Client: A tryptophan near the target's C-terminus marks this site, beside a helix bearing both hydrophobic and charged side chains. The target is a DRBM domain-containing protein from Agaricomycetidae, and the design is an 84-residue minibinder.

Target sequence: MAVLQRKNRSDALSWNESTGGPGHAPIWTCKCKIEGEVKGVGTAAHKQDARNIAAEEALKALIDSGWS

Starting binder: SEKKEKIKKWKKKITKLLKKKGGSDDFKEIIKELEESGESWAKPIAKLLKEFLKLYSKSDKRRKEALAEVMILVLKNEVNKIID

Co-folded model of the target and the binder:
Amino acid sequence: MAVLQRKNRSDALSWNESTGGPGHAPIWTCKCKIEGEVKGVGTAAHKQDARNIAAEEALKALIDSGWS
Amino acid sequence: SEKKEKIKKWKKKITKLLKKKGGSDDFKEIIKELEESGESWAKPIAKLLKEFLKLYSKSDKRRKEALAEVMILVLKNEVNKIID
Repeated sequence: MAVLQRKNRSDALSWNESTGGPGHAPIWTCKCKIEGEVKGVGTAAHKQDARNIAAEEALKALIDSGWS
Repeated sequence: SEKKEKIKKWKKKITKLLKKKGGSDDFKEIIKELEESGESWAKPIAKLLKEFLKLYSKSDKRRKEALAEVMILVLKNEVNKIID
């Protein structure tokens, strides 16, 4: 696909979510992707908490950069 | 408590506006209401919304959608911090 045919189409928000850590105490890692780029990472015992932390980091990054 | 009920009510109002992708004037009005509320927790929320709105107002449809969805999660996290 030629680059010129891609009009800044992106899944503007997407997630990469996984578990890890010790077997008896799994930890969620959520990565908040904005236009395909990871903008925030959160880790927590519950998936939704990890998502919220990642989202907060992502929003701060967008504000700081002016989303250029 | 009365504080918890007020902030939950405000969270719901702001979240509804985010989900329907409200206009800049709608957000400006909520920001003004928060600043005029006299609640100690409202100023940090209003400041966050102001920073959000600067990006939101300049963004195309796809970026507006992403910002709104991200802001819903951020707002949830911020409200939880205040209640604790």

How do they meet?

Consultant: The binder's helix 3 leans on the target's L62 and I63, while helix 4 stretches from that tryptophan, W67, past the target's L13 and L59 to its E56. All structures and binding effects here are computed by a model, not measured.

Client: The first round is R62T, in binder helix 4. What happens?

Consultant: It ranks far worse. Arginine rests against the target's A12, whereas threonine, in a different binding pose, meets the target's Q48 and hydrogen-bonds to its N52. The local contacts don't explain why the binder moves.

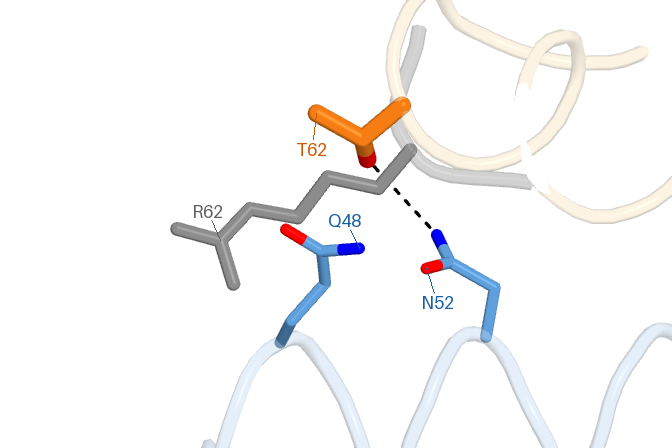
R62T near target Q48 and N52, with the old binder laid onto the new pose, the old side chain gray, the new one orange and target residues blue. Only one of the repeated predictions is pictured each time, with dashes for its possible hydrogen bonds; the description keeps to bonds found in a majority of the models.

Client: What about L67F with E78I, both in helix 4?

Consultant: The pair is predicted to diminish binding greatly. Position 67 trades the target's W67 for its L62, and position 78 loses a like-charge encounter with target E56 but finds no lasting partner. The ring may fit poorly, though either edit could be responsible.

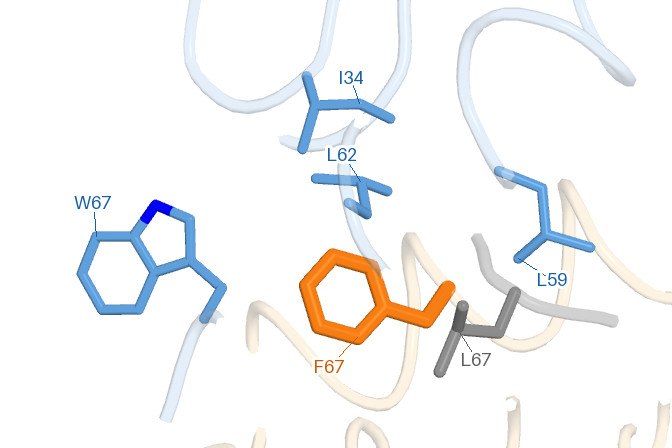
L67F among target I34, L59, L62 and W67.

Client: And tyrosines in that helix, R63Y and L67Y?

Consultant: They rank far worse, and the binder cannot be placed reliably. In the parent sequence, both residues lie against target W67, and R63 also hydrogen-bonds to its backbone and forms a salt bridge with target E35. Tyrosine cannot supply that positive charge, which may be part of the cost.

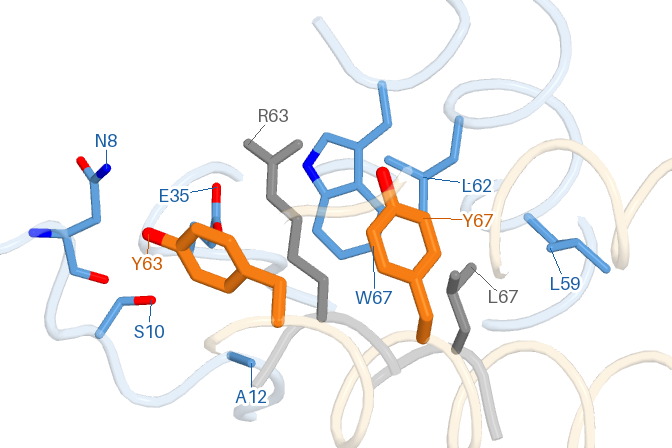
R63Y and L67Y laid onto the earlier pose, near target E35, L59, L62 and W67.

Client: How do L48I and L55Y fare in helix 3?

Consultant: Predicted binding diminishes sharply, with no dependable pose. Binder L48 only grazes target L59, while L55 nestles against the target's L62, I63 and G66. Tyrosine might crowd that spot, but this round cannot separate the edits.

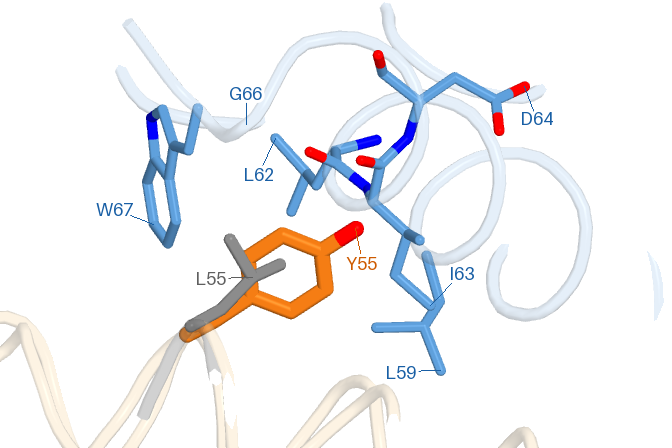
L55Y laid onto the earlier pose, near target L62, I63, G66 and W67.

Client: What does reversing a charge with R62E do?

Consultant: The ranking is essentially unchanged, and the parent sequence stays. Glutamate just brushes target A12, where arginine makes fuller contact. Positive charge seems dispensable here, so its loss is unlikely to explain the threonine result.

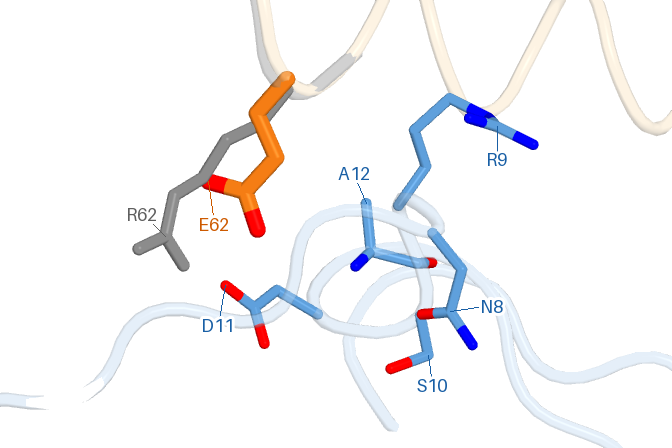
R62E beside target S10, D11 and A12.

Client: And R63E together with E78A?

Consultant: That ranks worse. E63 still touches target W67 but loses the backbone hydrogen bond and the bridge to target E35, and A78 has no stable partner. Binder L55 shifts from the target's I63 and G66 toward its W67, to which binder S59 gains a hydrogen bond. Placing an acid near E35 is a plausible cost, though not an isolated one.

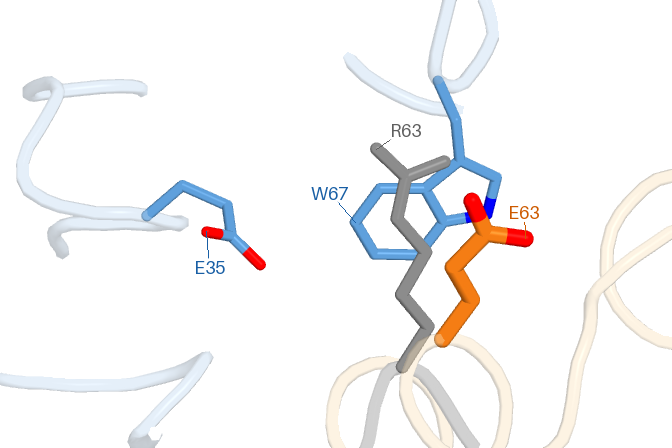
R63E with target E35 and W67.

Client: Next comes E51A with L55I, in helix 3.

Consultant: This is predicted to diminish binding substantially. Yet A51 still meets target I63, and I55 keeps leucine's partners on the target, L62, I63 and G66. The contacts don't account for the drop.

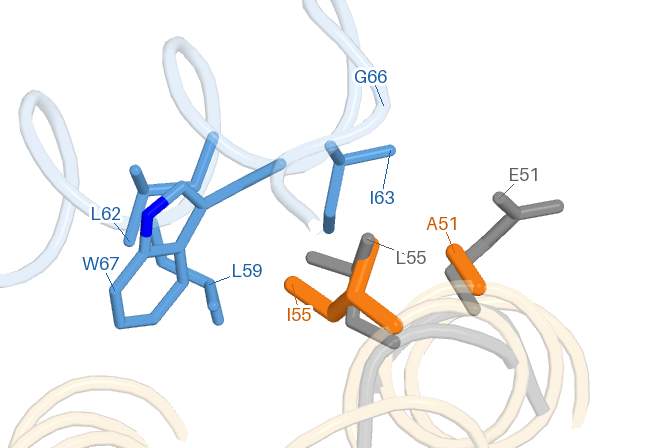
L55I and E51A near target L62, I63 and G66.

Client: What comes of R62G plus V70Q?

Consultant: The variant ranks far worse and has no convincing placement. Binder V70, midway along helix 4, sits against the target's L13, A55 and L59, where a polar amide could be costly to bury. Glycine also removes the side chain touching target A12 and may loosen the helix, so the cause is uncertain.

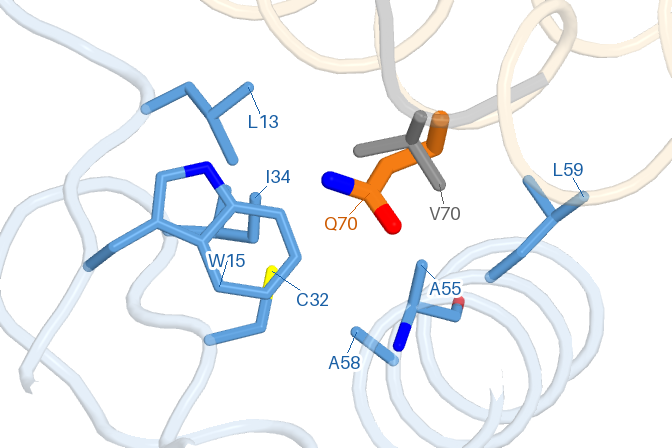
V70Q among target L13, W15, A55 and L59.

Client: Suppose helices 3 and 4 each take a tryptophan, L55W and A66W.

Consultant: Binding is predicted to diminish steeply, and no trustworthy pose emerges. Binder A66 lies against target A12, and L55 against the target's L62, I63 and G66. Either spot may lack room for an indole ring.

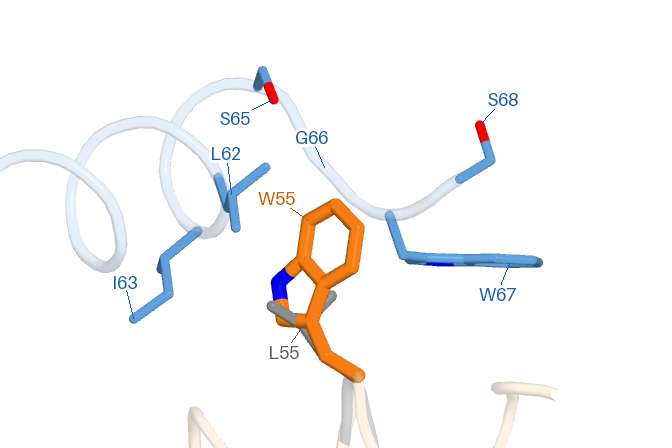
L55W near target L62, I63, G66 and W67.

Client: How about E78Q, toward the end of helix 4?

Consultant: It is predicted to boost binding, and it enters the parent sequence. Glutamate puts a negative charge close to target E56, whereas the similarly sized, neutral glutamine hydrogen-bonds to it. Turning repulsion into attraction probably explains the gain. Binder L55 also picks up contact with target W67.

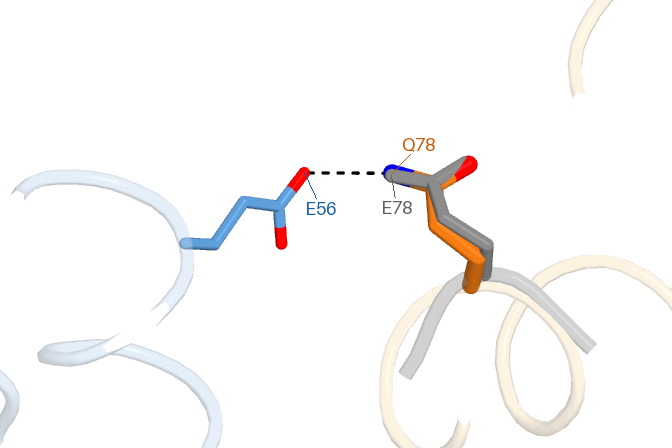
E78Q beside target E56.

Client: On that new parent sequence, what does R63Y do alone?

Consultant: It ranks far worse, leaving the binding mode unresolved. This time the loss belongs to position 63. An aromatic ring apparently cannot replace arginine's combination of a bridge to target E35 and a hold on target W67, backbone included.

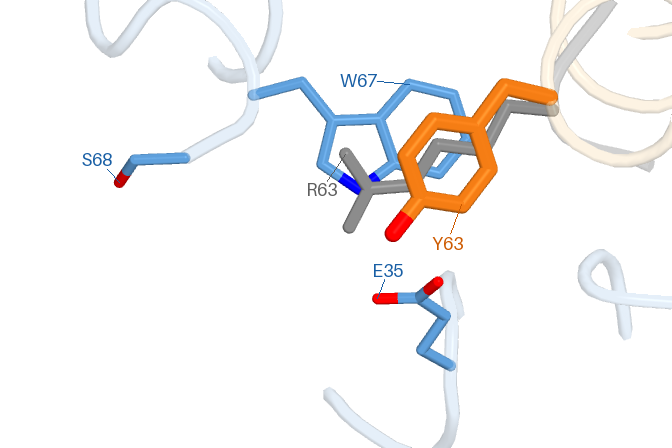
R63Y laid onto the earlier pose, with target E35, W67 and S68.

Client: And L67F alone?

Consultant: Predicted binding is greatly diminished, and the binder finds no reliable position. Leucine fits against target W67, and the broader, rigid phenyl ring may not suit that space. Being hydrophobic doesn't appear to be enough.

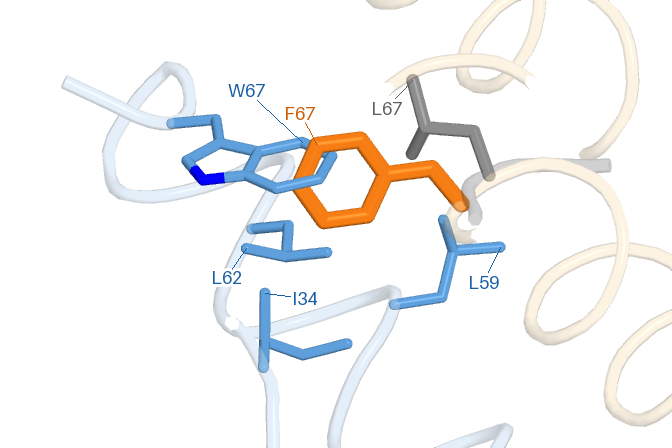
L67F laid onto the earlier pose, among target I34, L59, L62 and W67.

Client: What about A66G with E69F, in helix 4?

Consultant: Together they rank far worse. Glycine hardly reaches target A12, which alanine rests on, while phenylalanine meets target L13 as glutamate does. Lost packing or a more flexible helix could be the reason, but the ring may contribute too.

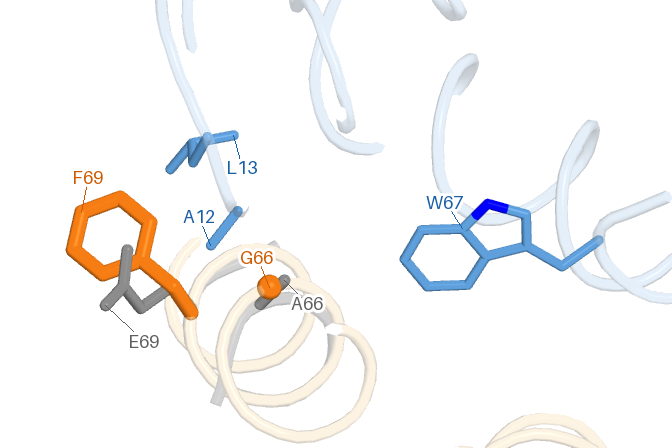
E69F and A66G with target A12, L13 and W67.

Client: How does L55A fare?

Consultant: It is predicted to diminish binding severely, with no settled pose. In the parent sequence, this leucine spans the target's L62, I63, G66 and W67. Alanine's methyl group is probably too short to cover that surface.

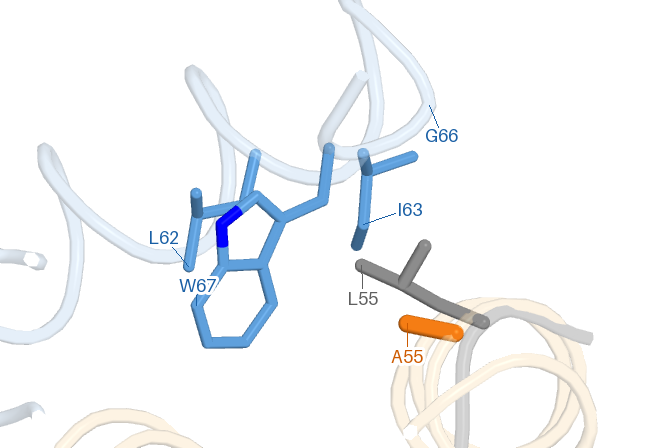
L55A laid onto the earlier pose, near target L62, I63, G66 and W67.

Client: And V74R, in helix 4?

Consultant: That one ranks worse. Valine touches the target's A55, E56 and L59. Arginine gives up A55 and forms a salt bridge with E56, while binder Q78 loses its hydrogen bond to the same glutamate. The new bridge seemingly fails to repay what it displaces.

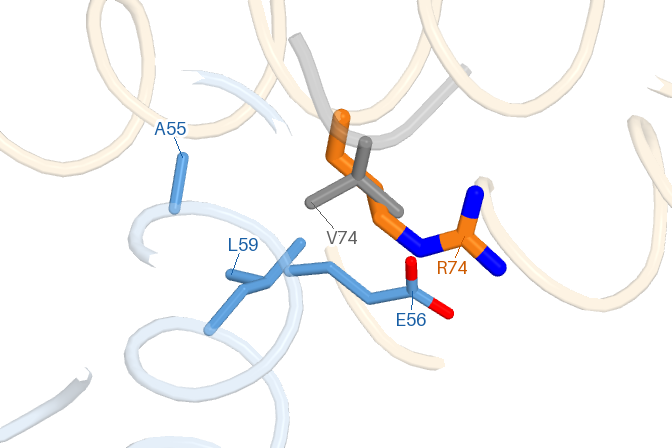
V74R with target A55, E56 and L59.

Client: What happens with E65K and V74A, in the same helix?

Consultant: The pair ranks better, and both edits join the parent sequence. E65 has no consistent partner, but lysine forms a salt bridge with target D11. A74 keeps only target E56 from valine's contacts. Meanwhile, binder L48, N77 and Q78 gain packing against the target's L59, I53 and E56, respectively. The new charge pair may help, and alanine may let its neighbours settle closer, but neither edit can take sole credit.

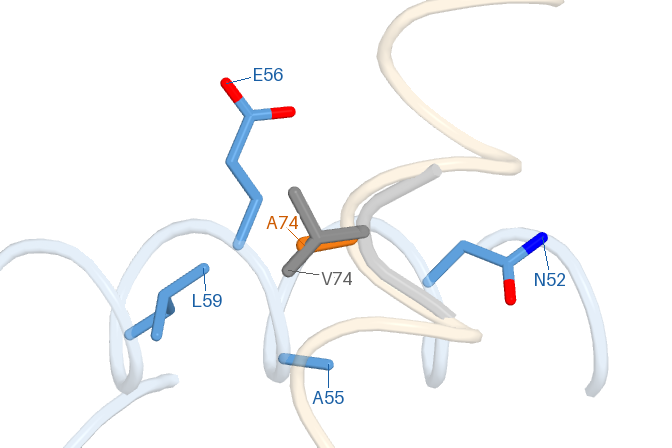
V74A near target N52, A55, E56 and L59.

Client: What does L48I do by itself?

Consultant: Predicted binding stays about level, so the edit isn't kept. Isoleucine meets target L59 as leucine does, although binder L55 loses touch with target I63. This tolerance points toward L55Y as the trouble in their shared round, though the parent sequence differs.

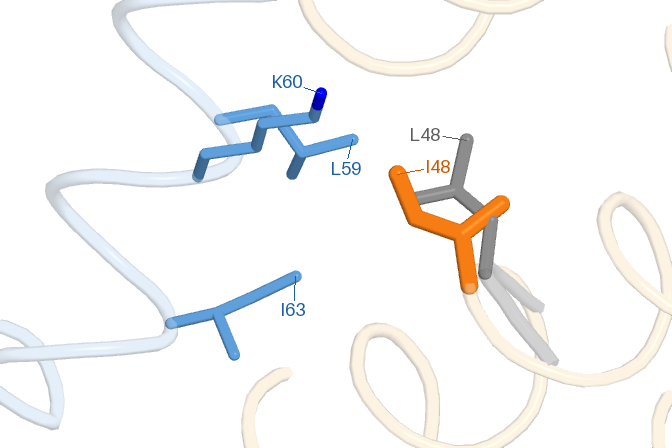
L48I with target L59, K60 and I63.

Client: And R63H with E69L?

Consultant: They are predicted to diminish binding. Histidine stays against target W67 but loses the bond to its backbone, and offers target E35 a hydrogen bond in place of a salt bridge. L69 keeps the contact with target L13. The shorter, mostly neutral histidine is the likelier cause, though the edits aren't separated.

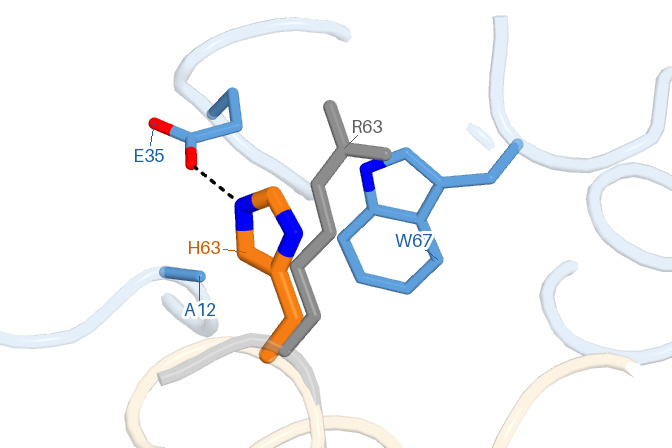
R63H with target A12, E35 and W67.

Client: Which design comes out best overall?

Consultant: The one carrying E65K, V74A and E78Q. It ranks better than the start, and its interface is predicted with confidence.

Final binder: SEKKEKIKKWKKKITKLLKKKGGSDDFKEIIKELEESGESWAKPIAKLLKEFLKLYSKSDKRRKKALAEVMILALKNQVNKIID

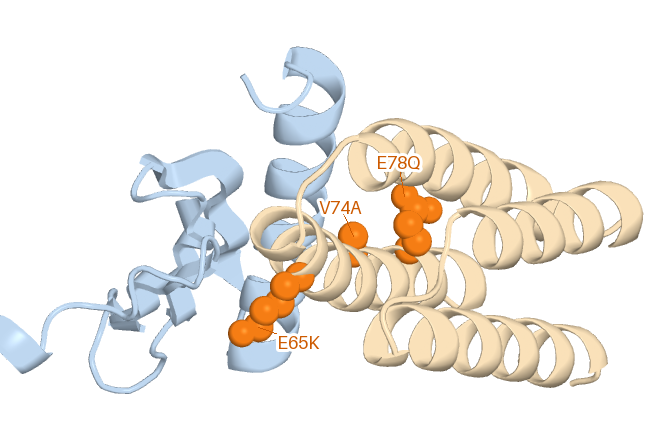
The whole final complex, with the target pale blue, the binder pale orange and the side chains changed by E65K, V74A and E78Q as orange spheres.

Client: So what does this target want from a binder?

Consultant: The predictions favor leucines at binder positions 55 and 67 around target W67, with arginine at 63 linking that tryptophan to target E35. Single edits support each of those choices. Binder V70 and L73 cover the hydrophobic surface formed by the target's L13, W15, A55 and L59, although V70 is changed only in a pair and L73 is untested.

Around that core, the predictions favor polar partners for the target's acids: binder N77, Q78 and K81 at target E56, and binder K65 at target D11, the latter in combination with a small alanine at 74. Binder position 48 accepts leucine or isoleucine, and 62 accepts arginine or glutamate.

On the binder, they argue against threonine at 62, alanine at 55, tyrosine at 63, phenylalanine at 67, arginine at 74 and an acid at 78. Paired edits also cast doubt on aromatic or beta-branched residues at 55, glycine in helix 4 and a polar residue at 70.